The target is a RING-type E3 ubiquitin transferase from Chloroflexota.

Target sequence: MESSIPTSEATPKQPKQNYTPPLTKSITPTATPEVEALFLYSRGLNLFRAEKFIESVNAFSTLIKRMPNLAIAYKSRAAAYYHMEKFELAKKDIEQALLLDVDLGGAYLYLGLIHKKEGDIELAQKNLQMAVNLIHPIRETEELRIAESALGNLNK

Starting binder sequence: DEEEEAEEELVDLIEELLLENGDGDPEVLARILRAIKEVLKSRKLNERVYRRLFSYFLKALFKIMMEN

A model of the two together, with the target as the first chain:
């Protein structure tokens, strides 16, 4: 293999529009709908973690347009709406997420958090308990911690 | 059945691969996803199984990116 290809390092300090990454990065990838969804979902999560919730909503909305039957995308957009205090938009997305996957624990988590914020303690407890029961303790640890903490704070 | 057991084995494999390679780099994750799809083709598993595994893959990605 010719390792002396004159293209420089892929991302020095100035990424190019048409930049040629290291040879191994760009040789053959053909984007499929699932790979594109993966990139959109990852972008939405990075924006969410950076607390750029408007941009996160936009990324998840693009994902939803391309894969409208992906329950976790609606749940993730609802989480961003929750942090923006757009509770009615969040509830709408939670409803859609649960229509697609009735056992999606993260959706019950955010519904419970919304009810807690709205002062509906009985509904908050019901939904937070459902989240605790459904959230996978190994694969979704942070959401489980949030659900358990919120549930415990209801009981003081 | 045999399809459900194969799915569970692939779920475990996905989790192991993500733990070993999971700094959350989407390009690495895309290669893992493509490899999983090739395994499904070689075992002649149907598209419904792939869609369930893809949903699981995104849940696992959520864990890695949000917990690290």
């Amino acid at each position: 293999m010719e390792s002396s290809i004159p293209t420089s390092e892929a991302t020095p300090k100035q990424p190019k529009q048409n930049y040629t990454p290291p040879l191994t990065k760009s040789i053959t990838p053909t984007a499929t709908p699932e790979v594109e969804a993966l990139f959109l979902y990852s972008r939405g999560l990075n924006l969410f973690r950076a607390e750029k919730f408007i941009e996160s909503v936009n990324a998840f909305s693009t994902l939803i347009k391309r894969m409208p039957n992906l329950a976790i995308a609606y749940k993730s957009r609802a989480a961003a709406y929750y942090h923006m205090e757009k509770f009615e938009l969040a509830k709408k997305d939670i409803e859609q997420a649960l229509l697609l996957d009735v056992d999606l624990g993260g959706a019950y988590l955010y519904l419970g958090l919304i009810h807690k914020k709205e002062g509906d303690i009985e509904l908050a407890q019901k939904n937070l308990q459902m989240a605790v029961n459904l959230i996978h303790p190994i694969r979704e640890t942070e959401e489980l911690r949030i659900a358990e903490s919120a549930l415990g704070n209801l009981n003081k | 059945d045999e399809e459900e057991e194969a799915e569970e084995e692939l779920v475990d494999l996905i989790e192991e691969l993500l733990l070993e390679n999971g700094d959350g780099d989407p390009e690495v994750l895309a290669r893992i996803l493509r490899a999983i799809k090739e395994v499904l083709k070689s075992r002649k598993l149907n598209e419904r199984v792939y869609r369930r595994l893809f949903s699981y893959f995104l849940k696992a990605l959520f864990k890695i990116m949000m917990e690290n």

All structures and outcomes here come from computed predictions, and no affinity has been measured.

## Variant 1: position 51

Following R to E at binder position 51, predicted affinity decreases relative to the starting design. R51, in helix 3, has no stable contact with the target, yet the variant cannot be placed reliably. The charge reversal may matter, but the contacts do not explain the loss.

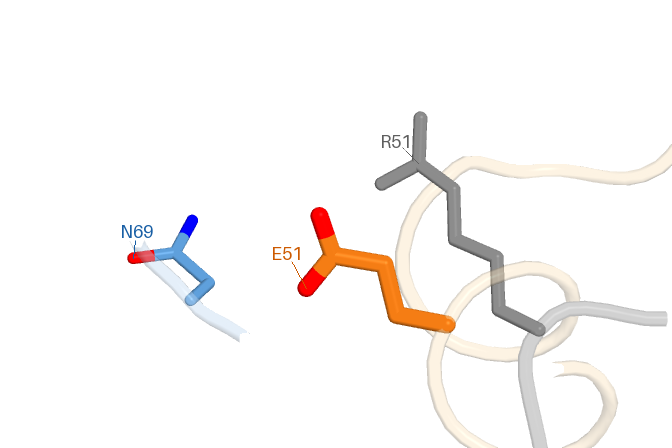
R to E at position 51 near target N69, with the old side chain gray, the new one orange and target residues blue. Throughout, dashed lines are the polar contacts of just the one model drawn; the discussion ignores those that don't recur across predictions.

## Variant 2: position 62

The variant with R to F's place at position 62, that is F to R, comes out behind the starting design in predicted affinity. F62, in helix 3, rests against target L45 and E143, while arginine leaves the binding mode uncertain. This partly nonpolar site probably suits a ring better than a flexible, charged chain.

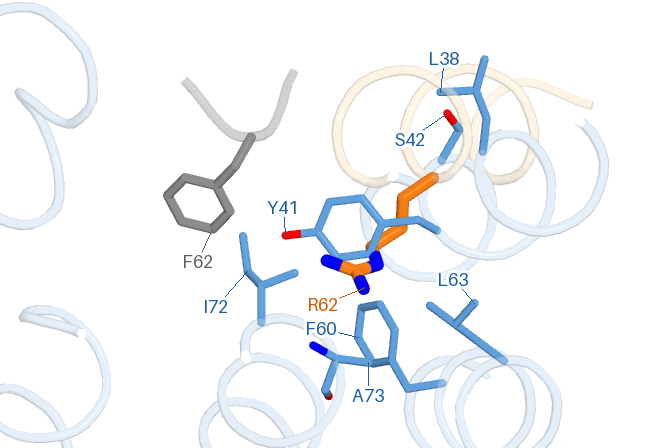
F to R at position 62, overlaid on the earlier pose, near target Y41, F60 and I72.

## Variant 3: positions 30, 34, 59 and 67

Together, A to L at position 30, R to Q at 34, K to R at 59 and E to M at 67 are a predicted setback. Originally, A30 and R34 in helix 2 touch target V35, K59 touches target I72, and E67 hydrogen-bonds to the backbone of target T141 and E142. Methionine cannot reproduce those bonds, but no dependable complex emerges and no single mutation can be blamed.

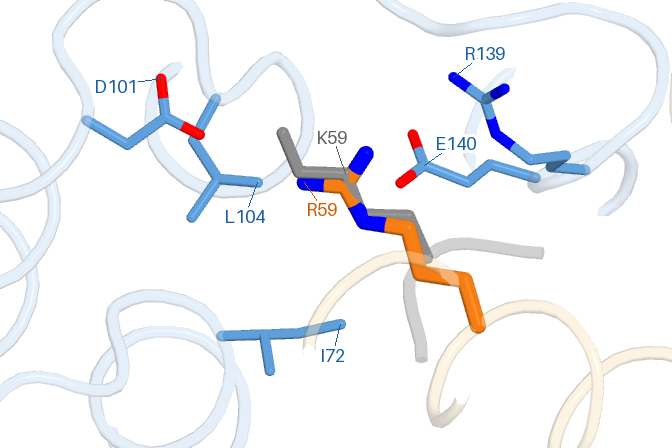
K to R at position 59, with target I72, L104 and E140.

## Variant 4: position 62

After F to W at position 62, the binder is expected to show a large gain in affinity. W62 keeps the contacts with target L45 and E143, adds target Y41, F48, S76 and A79, and hydrogen-bonds to E143. The larger ring appears to fill the site better while offering an NH to the acid. Although binder K63 loses its hold on target I138, this variant becomes the working design.

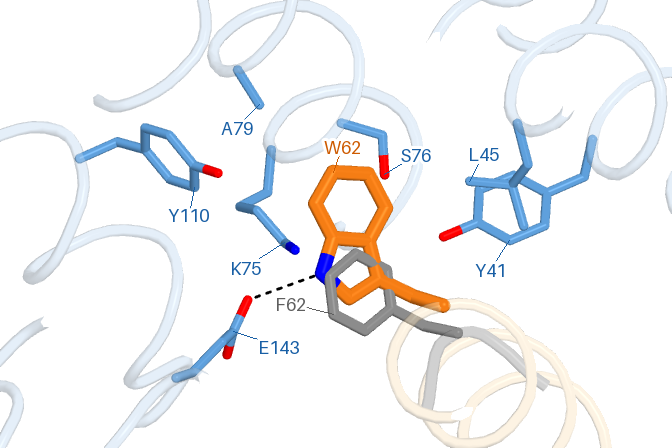
F to W at position 62, with target Y41, L45, S76, A79 and E143.

## Variant 5: positions 29, 33, 54 and 67

Following L to E at position 29, L to A at 33, F to V at 54 and E to D at 67, predicted affinity decreases sharply against the working design. Binder L29 and L33 cover target L38, F54 lies against target E34, A37, M67 and L70, and E67 bonds to the backbone of target E142. The variant has no credible placement, plausibly because so much nonpolar surface is removed at once.

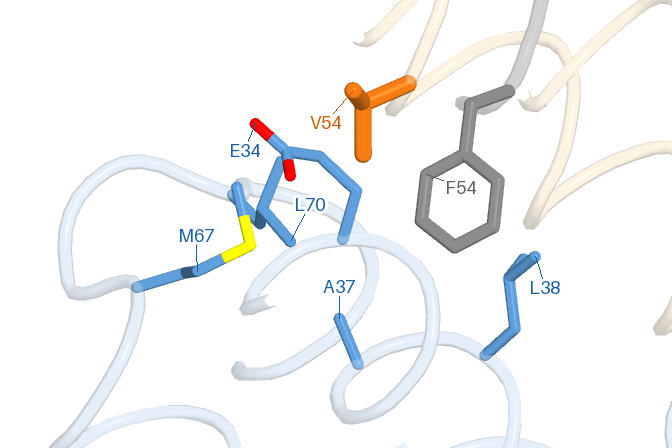
F to V at position 54, with target E34, A37, M67 and L70.

## Variant 6: positions 33, 57, 59 and 67

The variant with L to I at position 33, F to L at 57, K to F at 59 and E to N at 67 comes out far behind in predicted affinity. The original residues contact target L38 (binder L33 and F57), I72 and L104 (binder K59), and E142 (binder E67). The new complex is too uncertain to show which change matters.

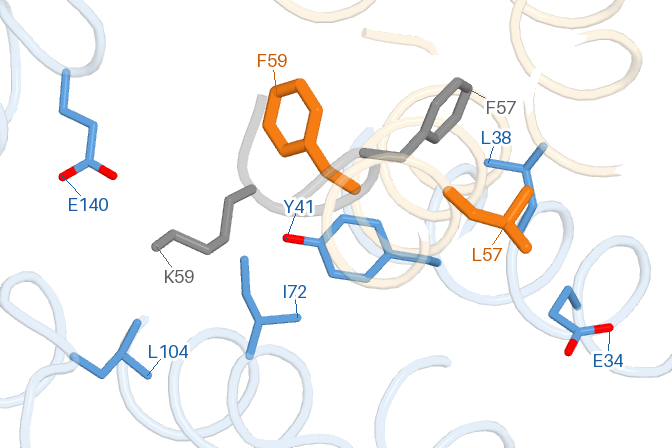
K to F at position 59 and F to L at 57, overlaid on the earlier pose, with target L38, I72 and L104.

## Variant 7: position 59

On its own, K to F at position 59 is a large predicted setback. K59, in helix 3, lies against target I72 and L104, which might seem to invite an aromatic ring, yet phenylalanine yields no reliable pose. The site may need lysine's flexibility or charge.

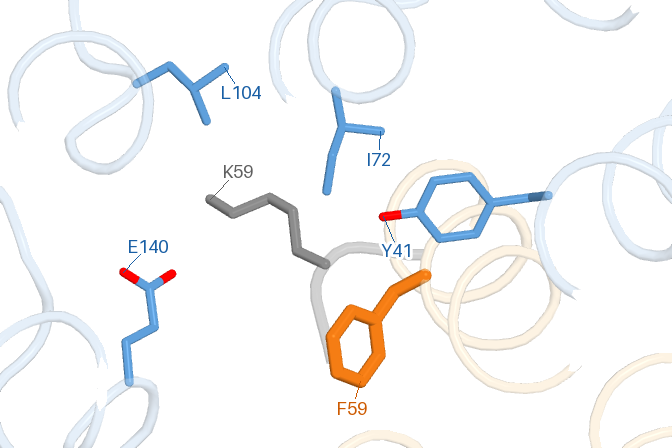
K to F at position 59, overlaid on the earlier pose, with target I72, L104 and E140.

## Variant 8: position 63

After K to N at position 63, the binder is expected to gain affinity over the working design. K63, in helix 3, only grazes target I138, R139 and T141. N63 settles against target E140 and E143 and hydrogen-bonds to the backbone of E142 and E143, suggesting that a short amide fits this stretch better. Binder K59 also shifts from target L104 to E140. The mutation is carried forward.

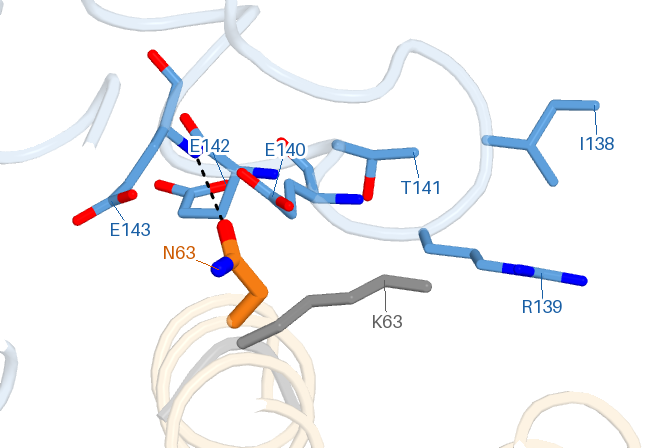
K to N at position 63, with target I138 through E143.

## Variant 9: position 54

Following F to A at position 54, predicted affinity decreases. F54, in helix 3, spans target E34, A37, M67 and L70, whereas alanine holds none of them steadily. Binder W62 also loses target Y41, so the ring may help seat the whole helix.

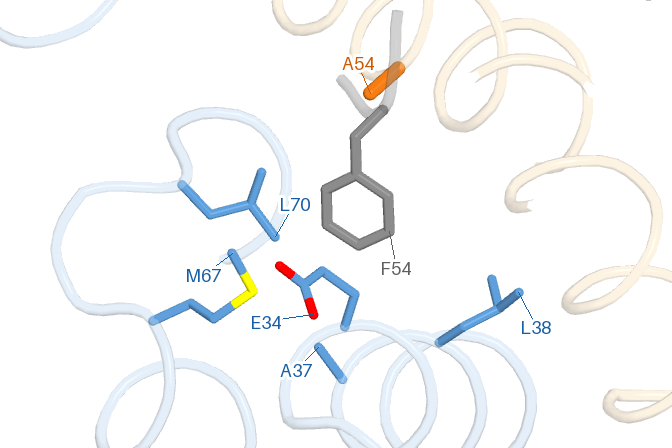
F to A at position 54, with target E34, A37, M67 and L70.

## Variant 10: position 54

The variant with F to V at position 54 comes out far behind the working design in predicted affinity. V54 merely brushes target E34, and binder L33 loses target E34 and V35. Lost ring packing fits both substitutions here. Valine's weaker preference for helices may explain why it fares worse than alanine.

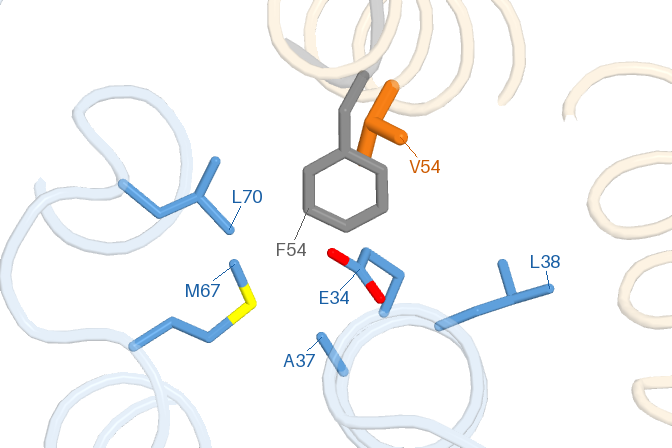
F to V at position 54, with target E34, A37, M67 and L70.

## Variant 11: positions 15, 33, 47 and 58

Combining E to D at position 15, L to I at 33, E to L at 47 and L to A at 58 is a predicted setback. In helix 1, D15 loses the salt bridge that glutamate makes to target R139. A58 gives up target L70, and I33 trades target E34 and V35 for F39. L47 removes a like charge near target E34, but any benefit seems outweighed. The binder also shifts, further obscuring individual effects.

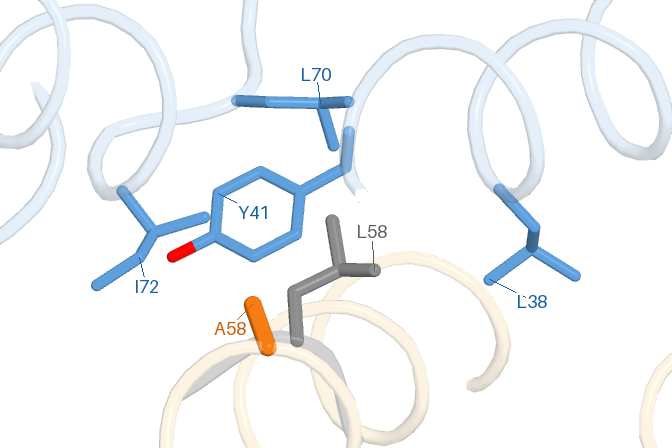
L to A at position 58, with target Y41, L70 and I72.

## Variant 12: position 59

After K to F at position 59, now alongside N63, the binder is expected to lose much affinity. F59 packs against target I72 and L104 but forfeits lysine's salt bridge to target E140, and binder N63 loses target E143. Phenylalanine also fares badly in variant 7, before that bridge forms, so its rigid bulk is probably part of the problem.

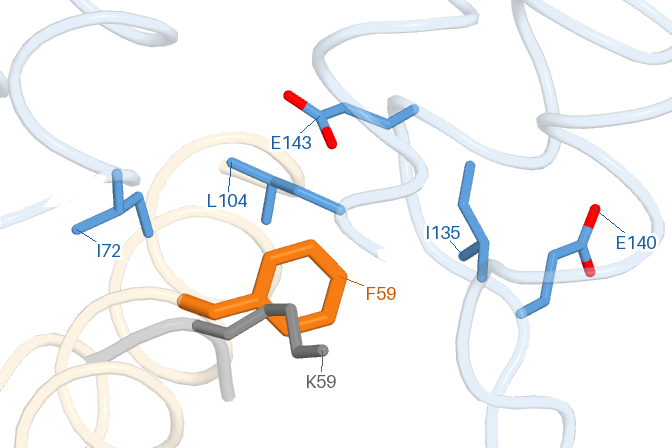
K to F at position 59, with target I72, L104, E140 and E143.

## Variant 13: position 68

Following N to Q at position 68, predicted affinity is roughly maintained. Either amide at the binder's C-terminus only skims target R49, so the extra length appears to offer little. The working design is unchanged.

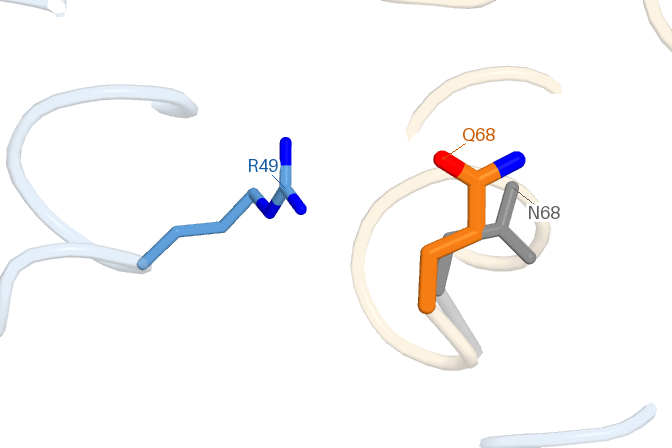
N to Q at position 68, with target R49.

## Variant 14: positions 26, 55, 65 and 68

The variant with P to D at position 26, S to D at 55, M to K at 65 and N to Q at 68 comes out ahead in predicted affinity. D26, in helix 2, keeps the contact with target F39 and adds a hydrogen bond to target S42. K65 preserves methionine's contacts with target L45 and R49, despite sharing the arginine's charge. D55 and Q68 remain peripheral, while binder R51 gains a bond to the backbone of target N69. The new hydrogen bonds may help, but no mutation can be credited alone. All four enter the working design.

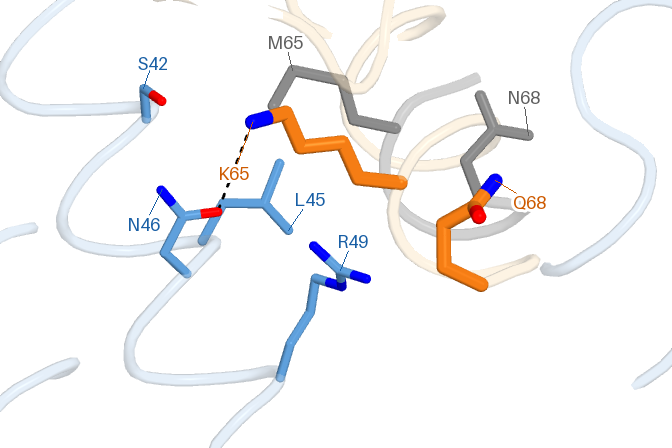
M to K at position 65 and N to Q at 68, with target L45, N46 and R49.

## Variant 15: positions 15, 34, 57 and 58

Together, E to K at position 15, R to M at 34, F to W at 57 and L to Y at 58 are a large predicted setback. M34 meets target V35 more closely, W57 stays on target L38, and Y58 adds target A37 and a bond to the L38 backbone. However, binder positions 12 and 15 both lose their salt bridges to target R139, and binder F54 loses target A37. Charge reversal and crowding are both plausible causes.

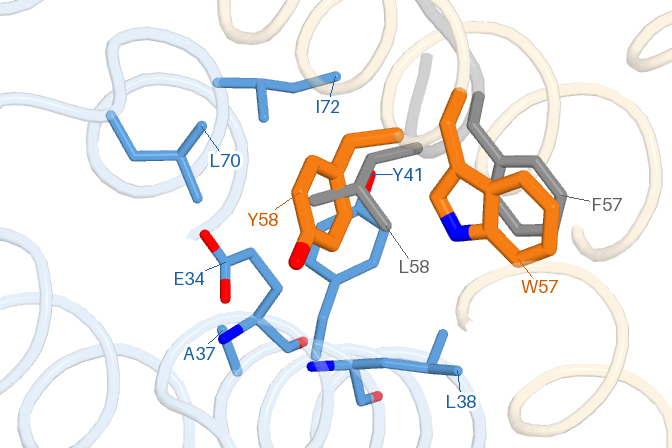
L to Y at position 58 and F to W at 57, with target A37, L38 and Y41.

## Variant 16: position 33

After L to I at position 33, the binder is expected to lose affinity relative to the working design. L33, in helix 2, sits against target L38, which isoleucine hardly reaches, and binder F54 loses target L70. The two side chains are the same size, so branching probably matters here.

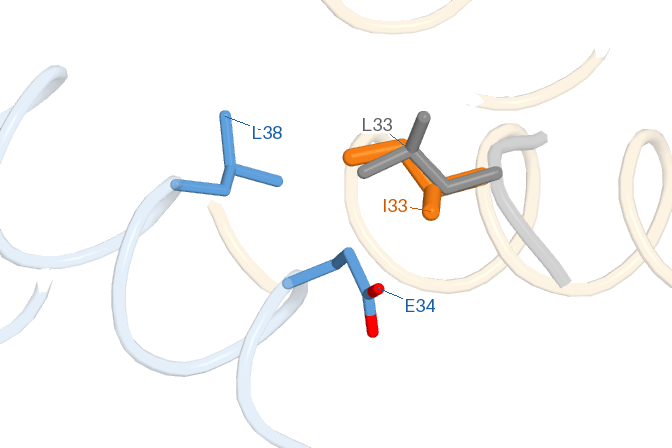
L to I at position 33, with target E34 and L38.

## Variant 17: positions 12, 37, 54 and 56

Following D to Y at position 12, K to Y at 37, F to H at 54 and Y to W at 56, predicted affinity decreases steeply. Binder D12 and Y56 normally engage target R139, and K37 grazes target E34. The mutations remove a salt-bridging acid and put a more polar ring at 54, but without a trustworthy pose the cause stays open.

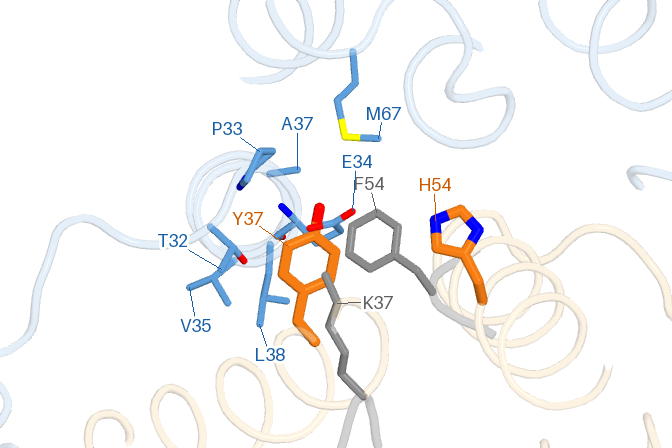
F to H at position 54 and K to Y at 37, overlaid on the earlier pose, with target E34, A37 and M67.

## The final design and the target's preferences

Variant 14 is the best design overall, with a confidently modelled interface and far higher predicted affinity than the start. It carries D26, D55, W62, N63, K65 and Q68.

Final binder sequence: DEEEEAEEELVDLIEELLLENGDGDDEVLARILRAIKEVLKSRKLNERVYRRLFDYFLKALWNIKMEQ

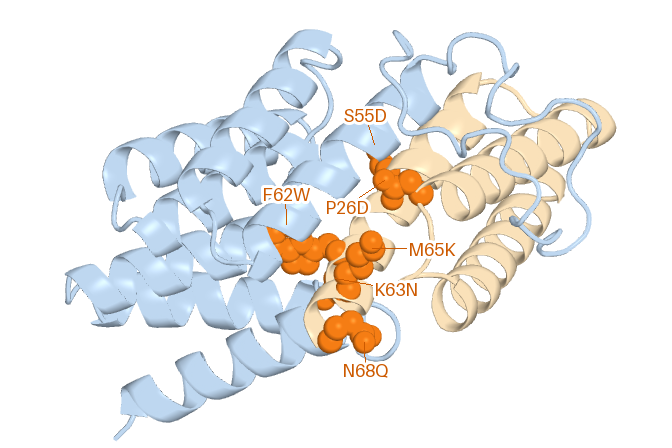
The final complex, with the target pale blue, the binder pale orange and side chains that differ from the start as orange spheres.

The predictions favor an interface carried mainly by binder helix 3. Single mutations support tryptophan at 62 between target Y41, L45 and E143, asparagine at 63 against the target backbone near E143, and phenylalanine at 54 over target A37, M67 and L70. They also support lysine at 59 beside target I72 and E140, and leucine at 33 on target L38.

With less certainty, since the evidence comes from combined mutations, they favor acids at 12 and 15 facing target R139, aspartate at 26 near target S42, and leucine at 58 against target Y41. Position 68 accepts either amide.

The predictions disfavor small residues at 54, phenylalanine at 59, arginine at 62, isoleucine at 33 and glutamate at 51.